The starting design, an 86-residue minibinder, lay with its first and third helices against helices of the flagellar protein FliS from Acidithiobacillus thiooxidans.

Target sequence: MHHTLKQSARDQSLDSIQETDFSLMQLGLEGVVAYLTRIQNALEHRDYVAKRVAVERAEQLVQHLLLHLGAETQKAVILRLDRLYRYLLLKLARCNMFNDMEALYGCEPIIADLRLEWAIVQGERRDEDVRFSRLIDFDDMLTG

Starting binder sequence: MTREEAERAVRLLERAMELIEELIEVLKRRRPGEPLTEEERERLERQREELEELKEELEELGMYAQADFLEDFVSEFEELVEEGRR

This is the structural model for those sequences.
């Protein structure tokens, strides 16, 4: 009895931290978008020092997002996120090396895909928690 | 980690996200090197100090990955203040 109550309360607390951590990662992605905007402005004004600074900040943030990917509920989703972040780093490197607006434009669909994948991670996590508590009776049909 | 510590961690992260959201809005609107007004500089510096305090509190709770992530944004507040000093 006491073990169950303690463990349930701790499980809810850990889920809240993980959910908030995922929201932090999504906000980090919006930080990358802000750096992309700064890169665009720098290139339009031929300010190559500002461009380099903005690219390096974006790369550092993307690298942190890569490092903090967890291997938790959806392994396939995590691999897709990893691949997308790596493509983004490639585009940023090309933009920095060649001052290439086409590479910068190439980041837009990658960002859109990243947003979709994070929404899936957030939605699947919450749905699993709700489903588990409400679908205990249904589990008997699926085992086998 | 206790329930009380976990609830505190969530509040710290939520407040940090509010500061980061405001920072992101500034980054999107301002051109690099655009001067800051005195009021804007003071606000950004206060926000930097608050975010740094939140980072330290997360470290006390053992949340080092999140604290390291916040450091990127503490550094960006500093960069904005420096860019706008002219």
């Amino acid at each position: 009895m006491h073990h169950t109550l303690k463990q349930s309360a701790r499980d809810q607390s850990l889920d809240s931290i993980q959910e908030t951590d995922f929201s932090l990662m999504q906000l980090g992605l919006e930080g990358v978008v802000a750096y992309l905007t700064r890169i665009q402005n720098a290139l339009e004004h031929r300010d190559y020092v500002a461009k380099r600074v903005a690219v390096e900040r974006a790369e550092q943030l993307v690298q942190h997002l890569l490092l903090h990917l967890g291997a938790e509920t959806q392994k396939a989703v995590i691999l897709r996120l990893d691949r997308l972040y790596r493509y983004l780093l490639l585009k940023l490197a090309r933009c920095n090396m060649f001052n290439d607006m086409e590479a910068l434009y190439g980041c837009e669909p990658i960002i859109a895909d990243l947003r979709l994948e994070w929404a899936i991670v957030q939605g699947e996590r919450r749905d699993e928690d709700v489903r588990f508590s409400r679908l205990i009776d249904f589990d008997d049909m699926l085992t086998g | 980690m206790t329930r009380e510590e976990a609830e505190r961690a969530v509040r710290l992260l939520e407040r940090a996200m509010e500061l980061i959201e405001e920072l992101i809005e500034v980054l999107k609107r301002r051109r690099p090197g655009e001067p800051l007004t005195e009021e804007e500089r003071e606000r950004l510096e206060r926000q930097r100090e608050e975010l740094e305090e939140l980072k330290e509190e997360l470290e006390e709770l053992g949340m080092y990955a999140q604290a390291d992530f916040l450091e990127d944004f503490v550094s960006e507040f500093e960069e904005l203040v420096e860019e706008g000093r002219r």

Binder helix 1 ran a mostly nonpolar face along the target from Ser13 to Arg38, and the following loop reached target His45 and Ala50. Helix 3 contributed Phe69 and Phe73, flanked by polar contacts. All structures and binding effects described here were predicted by computation, and none was measured.

The first design, Leu13Arg, replaced a helix 1 leucine that rested on target Thr20. The modelled interaction became much weaker. No reliable binding arrangement emerged, suggesting that a long, charged side chain suited this nonpolar face poorly.

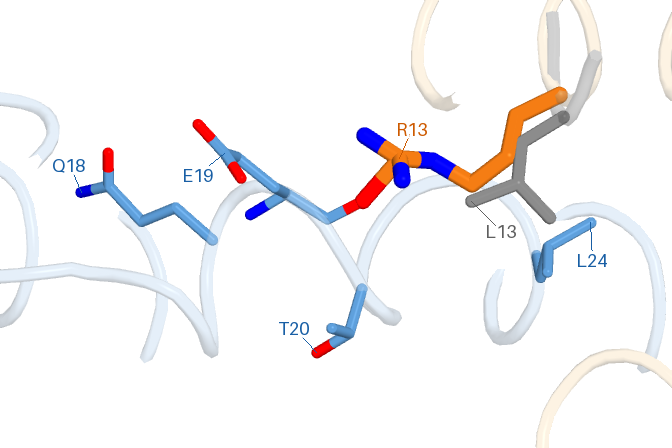
Binder Leu13Arg, with the old side chain in gray, the new one in orange, and target Gln18, Glu19, Thr20 and Leu24 in blue. Here and below, any dashes link polar atoms that lie close in one sampled model; the discussion ignores those that don't recur across predictions.

Met17Phe changed the helix 1 methionine lying against target Ser23, Leu24 and Leu27. By the model, this design was far less likely to bind. Its placement was uncertain, perhaps because a rigid ring could not fit where flexible methionine had.

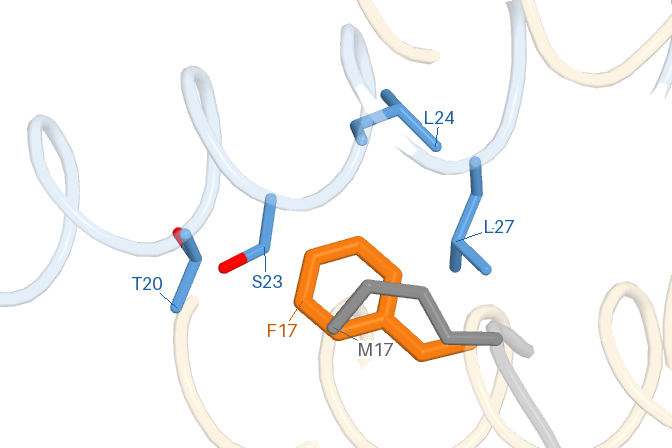
Binder Met17Phe with target Thr20, Ser23, Leu24 and Leu27.

In helix 3, Asp68Gly removed a side chain that only grazed target His64. The modelled interaction got weaker. Glycine still grazed His64, but binder Ala6, Arg30 and Arg31 lost contacts with target Ser13, Arg38 and His45, respectively. Glycine's flexibility may have loosened the helix.

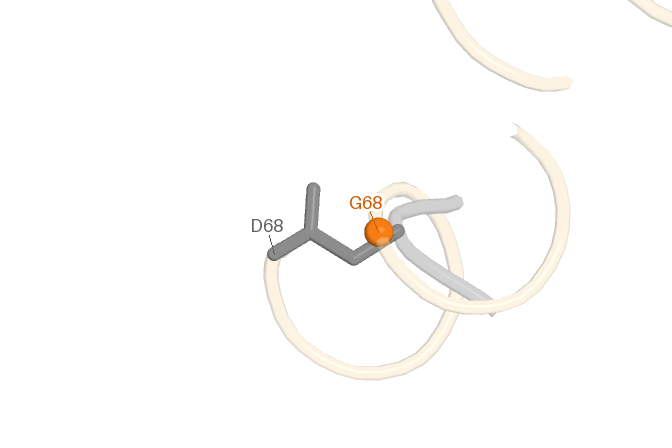
Binder Asp68Gly, with no target residue near enough to draw.

Phe69Tyr added a hydroxyl to the ring nestled among target Leu24, Met25, Gly28, Leu61, His64 and Leu65. Predicted binding weakened sharply. The binder found no dependable position, probably reflecting the cost of burying a polar group in a snug, largely hydrophobic pocket.

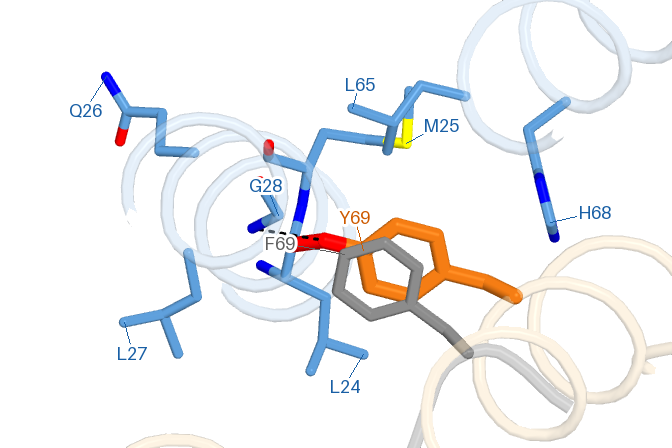
Binder Phe69Tyr with target residues including Leu24, Met25, Gly28 and Leu65.

Met17Ala shortened the side chain spanning target Ser23, Leu24 and Leu27 to a methyl group. The result was a much weaker modelled interaction. Alanine scarcely reached the two leucines, and the binder loop lost contacts with target Arg38, His45 and Ala50. Methionine's bulk apparently helped seat the binder.

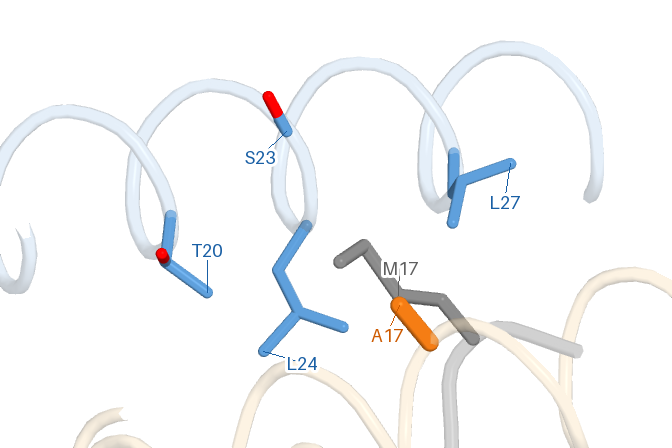
Binder Met17Ala with target Thr20, Ser23, Leu24 and Leu27.

In the loop, Pro32Leu replaced the proline touching target Ala50. Binding became far less likely in the model. No convincing complex formed, possibly because proline's constrained backbone had held the loop in shape.

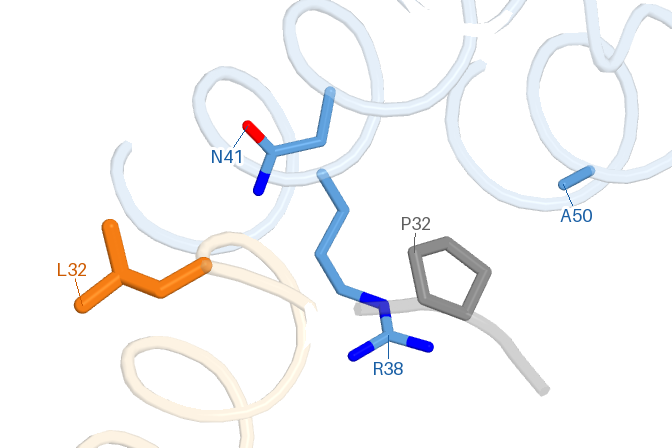
Binder Pro32Leu, overlaid on the baseline pose, with target Arg38, Asn41 and Ala50.

Ala9Phe enlarged a helix 1 residue that sat against target Ile17. The modelled interaction was much weaker. Phenylalanine still met Ile17, but binder Leu27 and Arg31 lost packing against target Ala34 and His45, and binder Asp72 lost its hydrogen bond to target Gln60. The ring may have nudged the binder out of position.

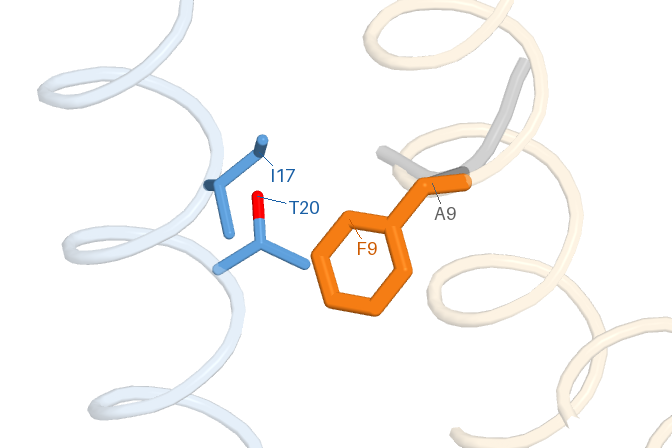
Binder Ala9Phe with target Ile17 and Thr20.

Gln66Trp replaced a helix 3 glutamine that hydrogen-bonded to target Asp21 and also touched Leu24. The model rated this design far less likely to bind. It could not be placed reliably, and the bulky indole plausibly failed to reproduce the amide's fit.

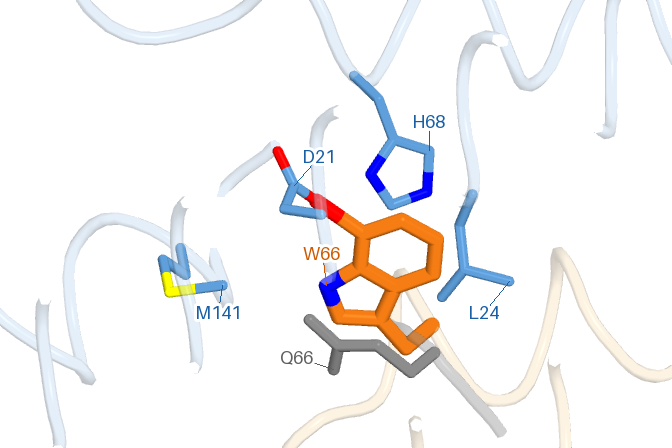
Binder Gln66Trp with target Asp21, Leu24, His68 and Met141.

Gln66Asp put an acid at the same site, beside target Asp21 and Leu24. The predicted interaction again weakened greatly, with no trustworthy pose. Aspartate would likely repel Asp21, and both substitutions were consistent with a need for a hydrogen-bond donor of glutamine's shape.

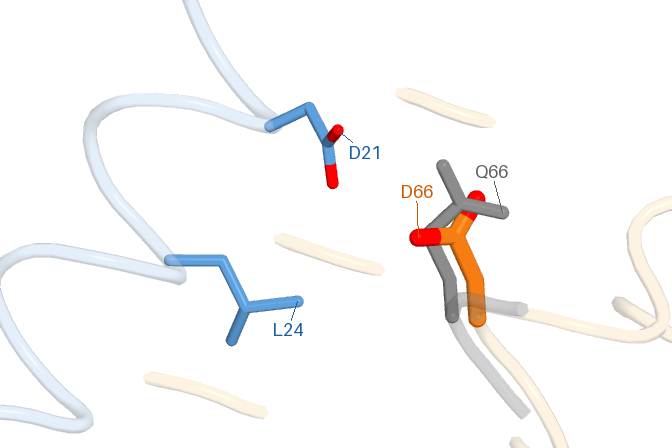
Binder Gln66Asp, overlaid on the baseline pose, with target Asp21 and Leu24.

Arg31Gln altered the loop arginine that leaned on target His45 and hydrogen-bonded to it. This design was less likely to bind, by the model. Glutamine kept no consistent target contact, presumably because it lacked arginine's reach.

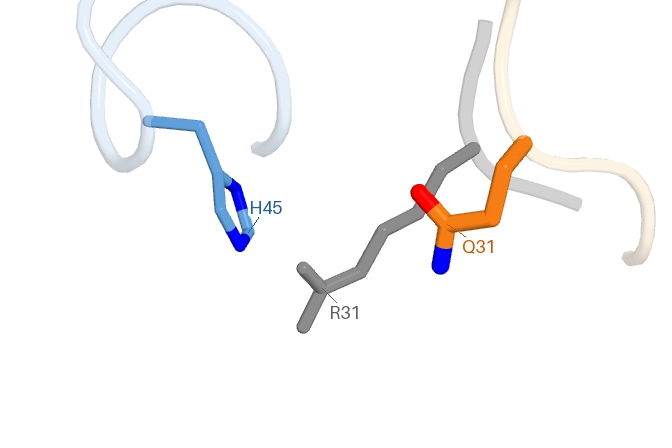
Binder Arg31Gln with target His45.

Met17Ile swapped the methionine against target Ser23, Leu24 and Leu27 for a branched side chain. The modelled interaction weakened. Isoleucine retained those partners, while the backbone of binder Met1 gained a hydrogen bond to target Arg10 and binder Ala6 left target Ser13. With the phenylalanine and alanine results, this suggested that methionine's length and flexibility mattered beyond hydrophobicity alone.

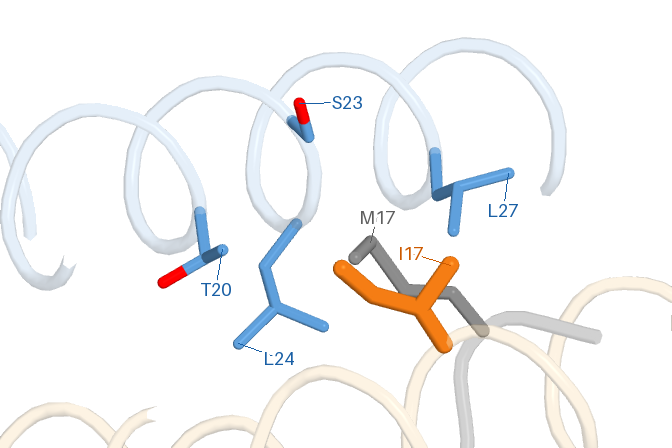
Binder Met17Ile with target Thr20, Ser23, Leu24 and Leu27.

Glu76Arg reversed the charge of a helix 3 residue that hydrogen-bonded to target Tyr35 and formed a salt bridge with target Arg57. Computed binding became much weaker. No clear arrangement remained, probably because attraction to Arg57 had turned into repulsion.

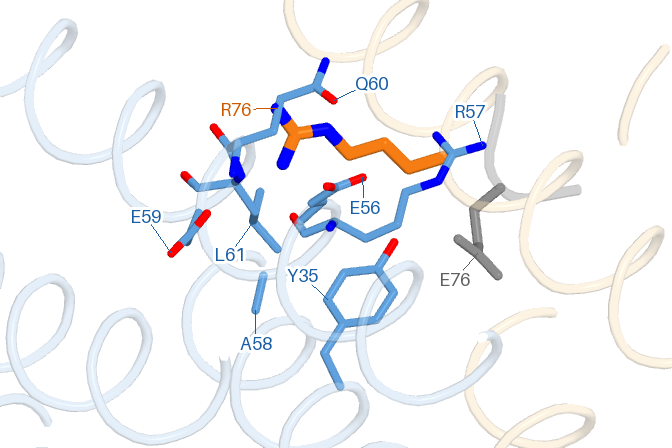
Binder Glu76Arg, overlaid on the baseline pose, with target residues including Tyr35, Arg57 and Leu61.

Ile24Val trimmed one carbon from the helix 1 residue covering target Leu27, Glu30 and Gly31. The model found binding far less likely. The binder's position became uncertain, perhaps because valine could not fill the space over Gly31, which has no side chain.

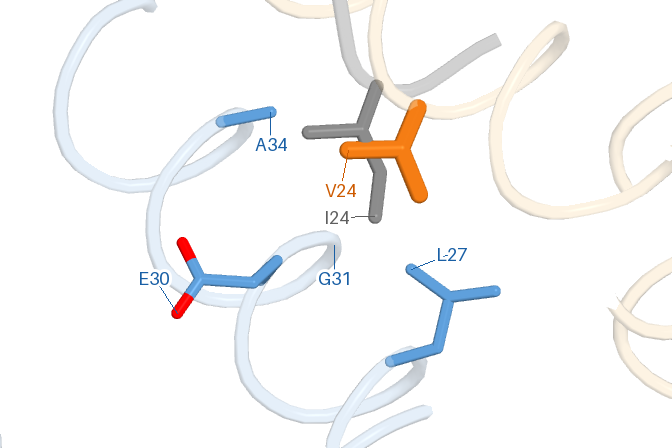
Binder Ile24Val with target Leu27, Glu30, Gly31 and Ala34.

Val10Leu lengthened a helix 1 side chain touching target Ser16 and Ile17. A weaker modelled interaction followed. Leucine kept both partners and the binder's Met1 backbone gained a hydrogen bond to target Arg10, but binder Ala6 lost target Ser13 and Ile17, and binder Leu27 lost target Ala34. The extra bulk may have lifted the neighbouring turn away.

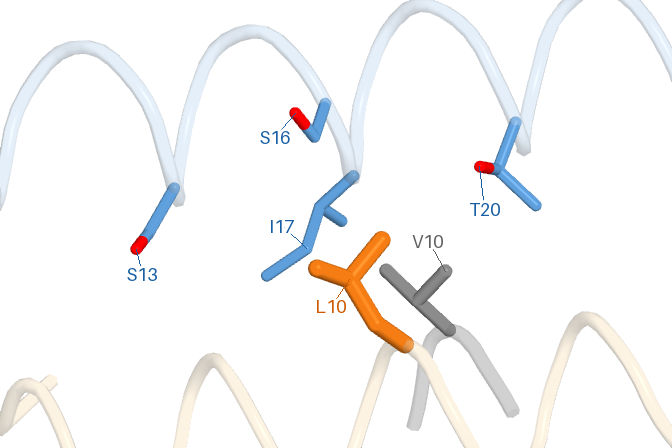
Binder Val10Leu with target Ser13, Ser16, Ile17 and Thr20.

Glu79Asp shortened a helix 3 acid that lay along target Arg57 and formed a salt bridge with it. The modelled interaction got stronger, and this design replaced the starting one as the baseline. Aspartate kept the salt bridge without the packing. Binder Pro32 gained contact with target Arg38, while binder Leu27 and Arg31 stopped packing against target Ala34 and His45. The shorter acid may have held the charge pair with less loss of flexibility.

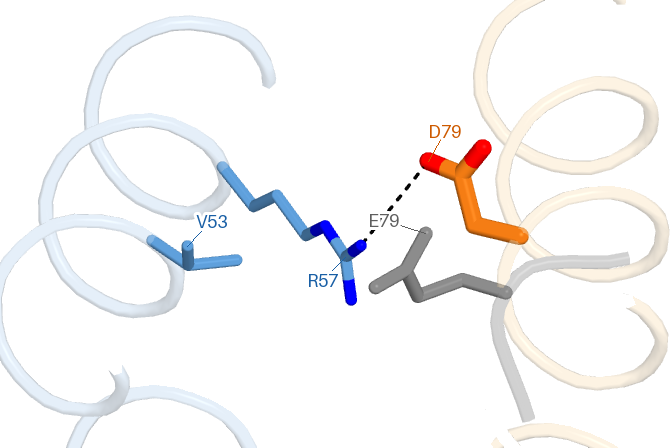
Binder Glu79Asp with target Val53 and Arg57.

On that baseline, Leu70Val changed a helix 3 leucine that only brushed target Leu24. Predicted binding was much weaker. Valine made no lasting target contact, but so small a loss hardly explained the result. Valine may have compromised the helix or the binder's own core.

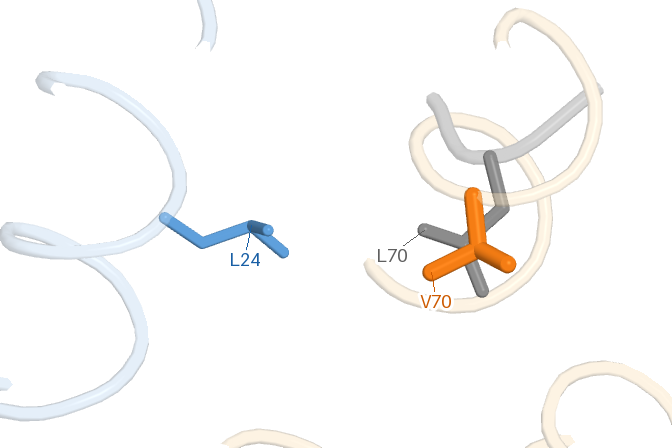
Binder Leu70Val with target Leu24.

Glu14Arg, also made with Asp79 retained, reversed the charge of a helix 1 residue in marginal contact with target Thr20. The design was more likely to bind, by the model, and became the baseline. Arginine likewise only skimmed Thr20, while binder Ala9 regained packing against target Ile17. These contacts did not clearly explain the gain, though easing repulsion among the binder's many glutamates may have contributed.

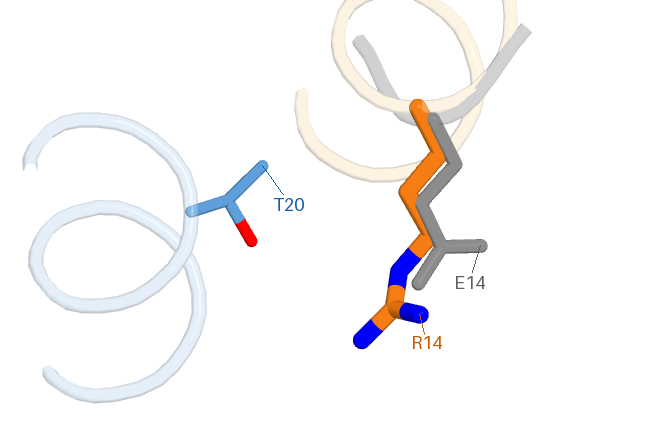
Binder Glu14Arg with target Thr20.

The best design overall carried Glu79Asp and Glu14Arg. Its interface was confidently predicted, and its modelled interaction was much stronger than that of the starting design.

Final binder sequence: MTREEAERAVRLLRRAMELIEELIEVLKRRRPGEPLTEEERERLERQREELEELKEELEELGMYAQADFLEDFVSEFEDLVEEGRR

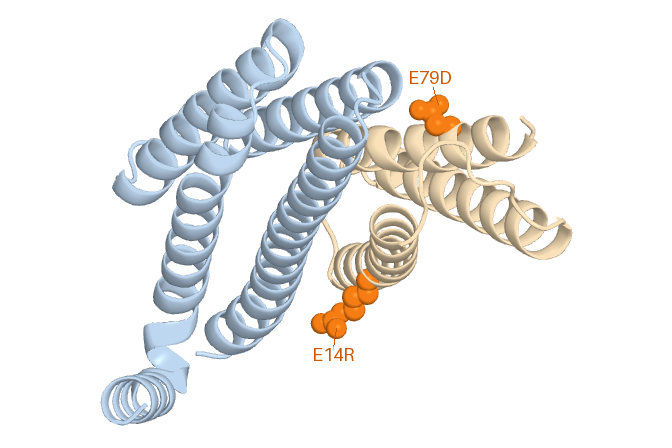
The final complex, with the target in pale blue, the binder in pale orange, and binder Arg14 and Asp79 as orange spheres.

Against FliS, the predictions favored closely fitted nonpolar side chains: Phe69 in the pocket around target Gly28 and, along binder helix 1, small Ala9 and Val10, aliphatic Leu13, flexible Met17 and the full bulk of Ile24. Around these they favored an amide at binder position 66 for target Asp21, Glu76 for target Tyr35 and Arg57, and the shorter acid Asp79 for that same arginine. Arg31 and Pro32 were preferred in the binder loop, as were Arg14, Asp68 and Leu70 at the fringe of the interface. The changes to avoid, by the model, were adding charge or polarity to the nonpolar contacts, enlarging or trimming their side chains, placing like charges opposite target Asp21 or Arg57, and putting poorer helix formers at binder positions 68 and 70.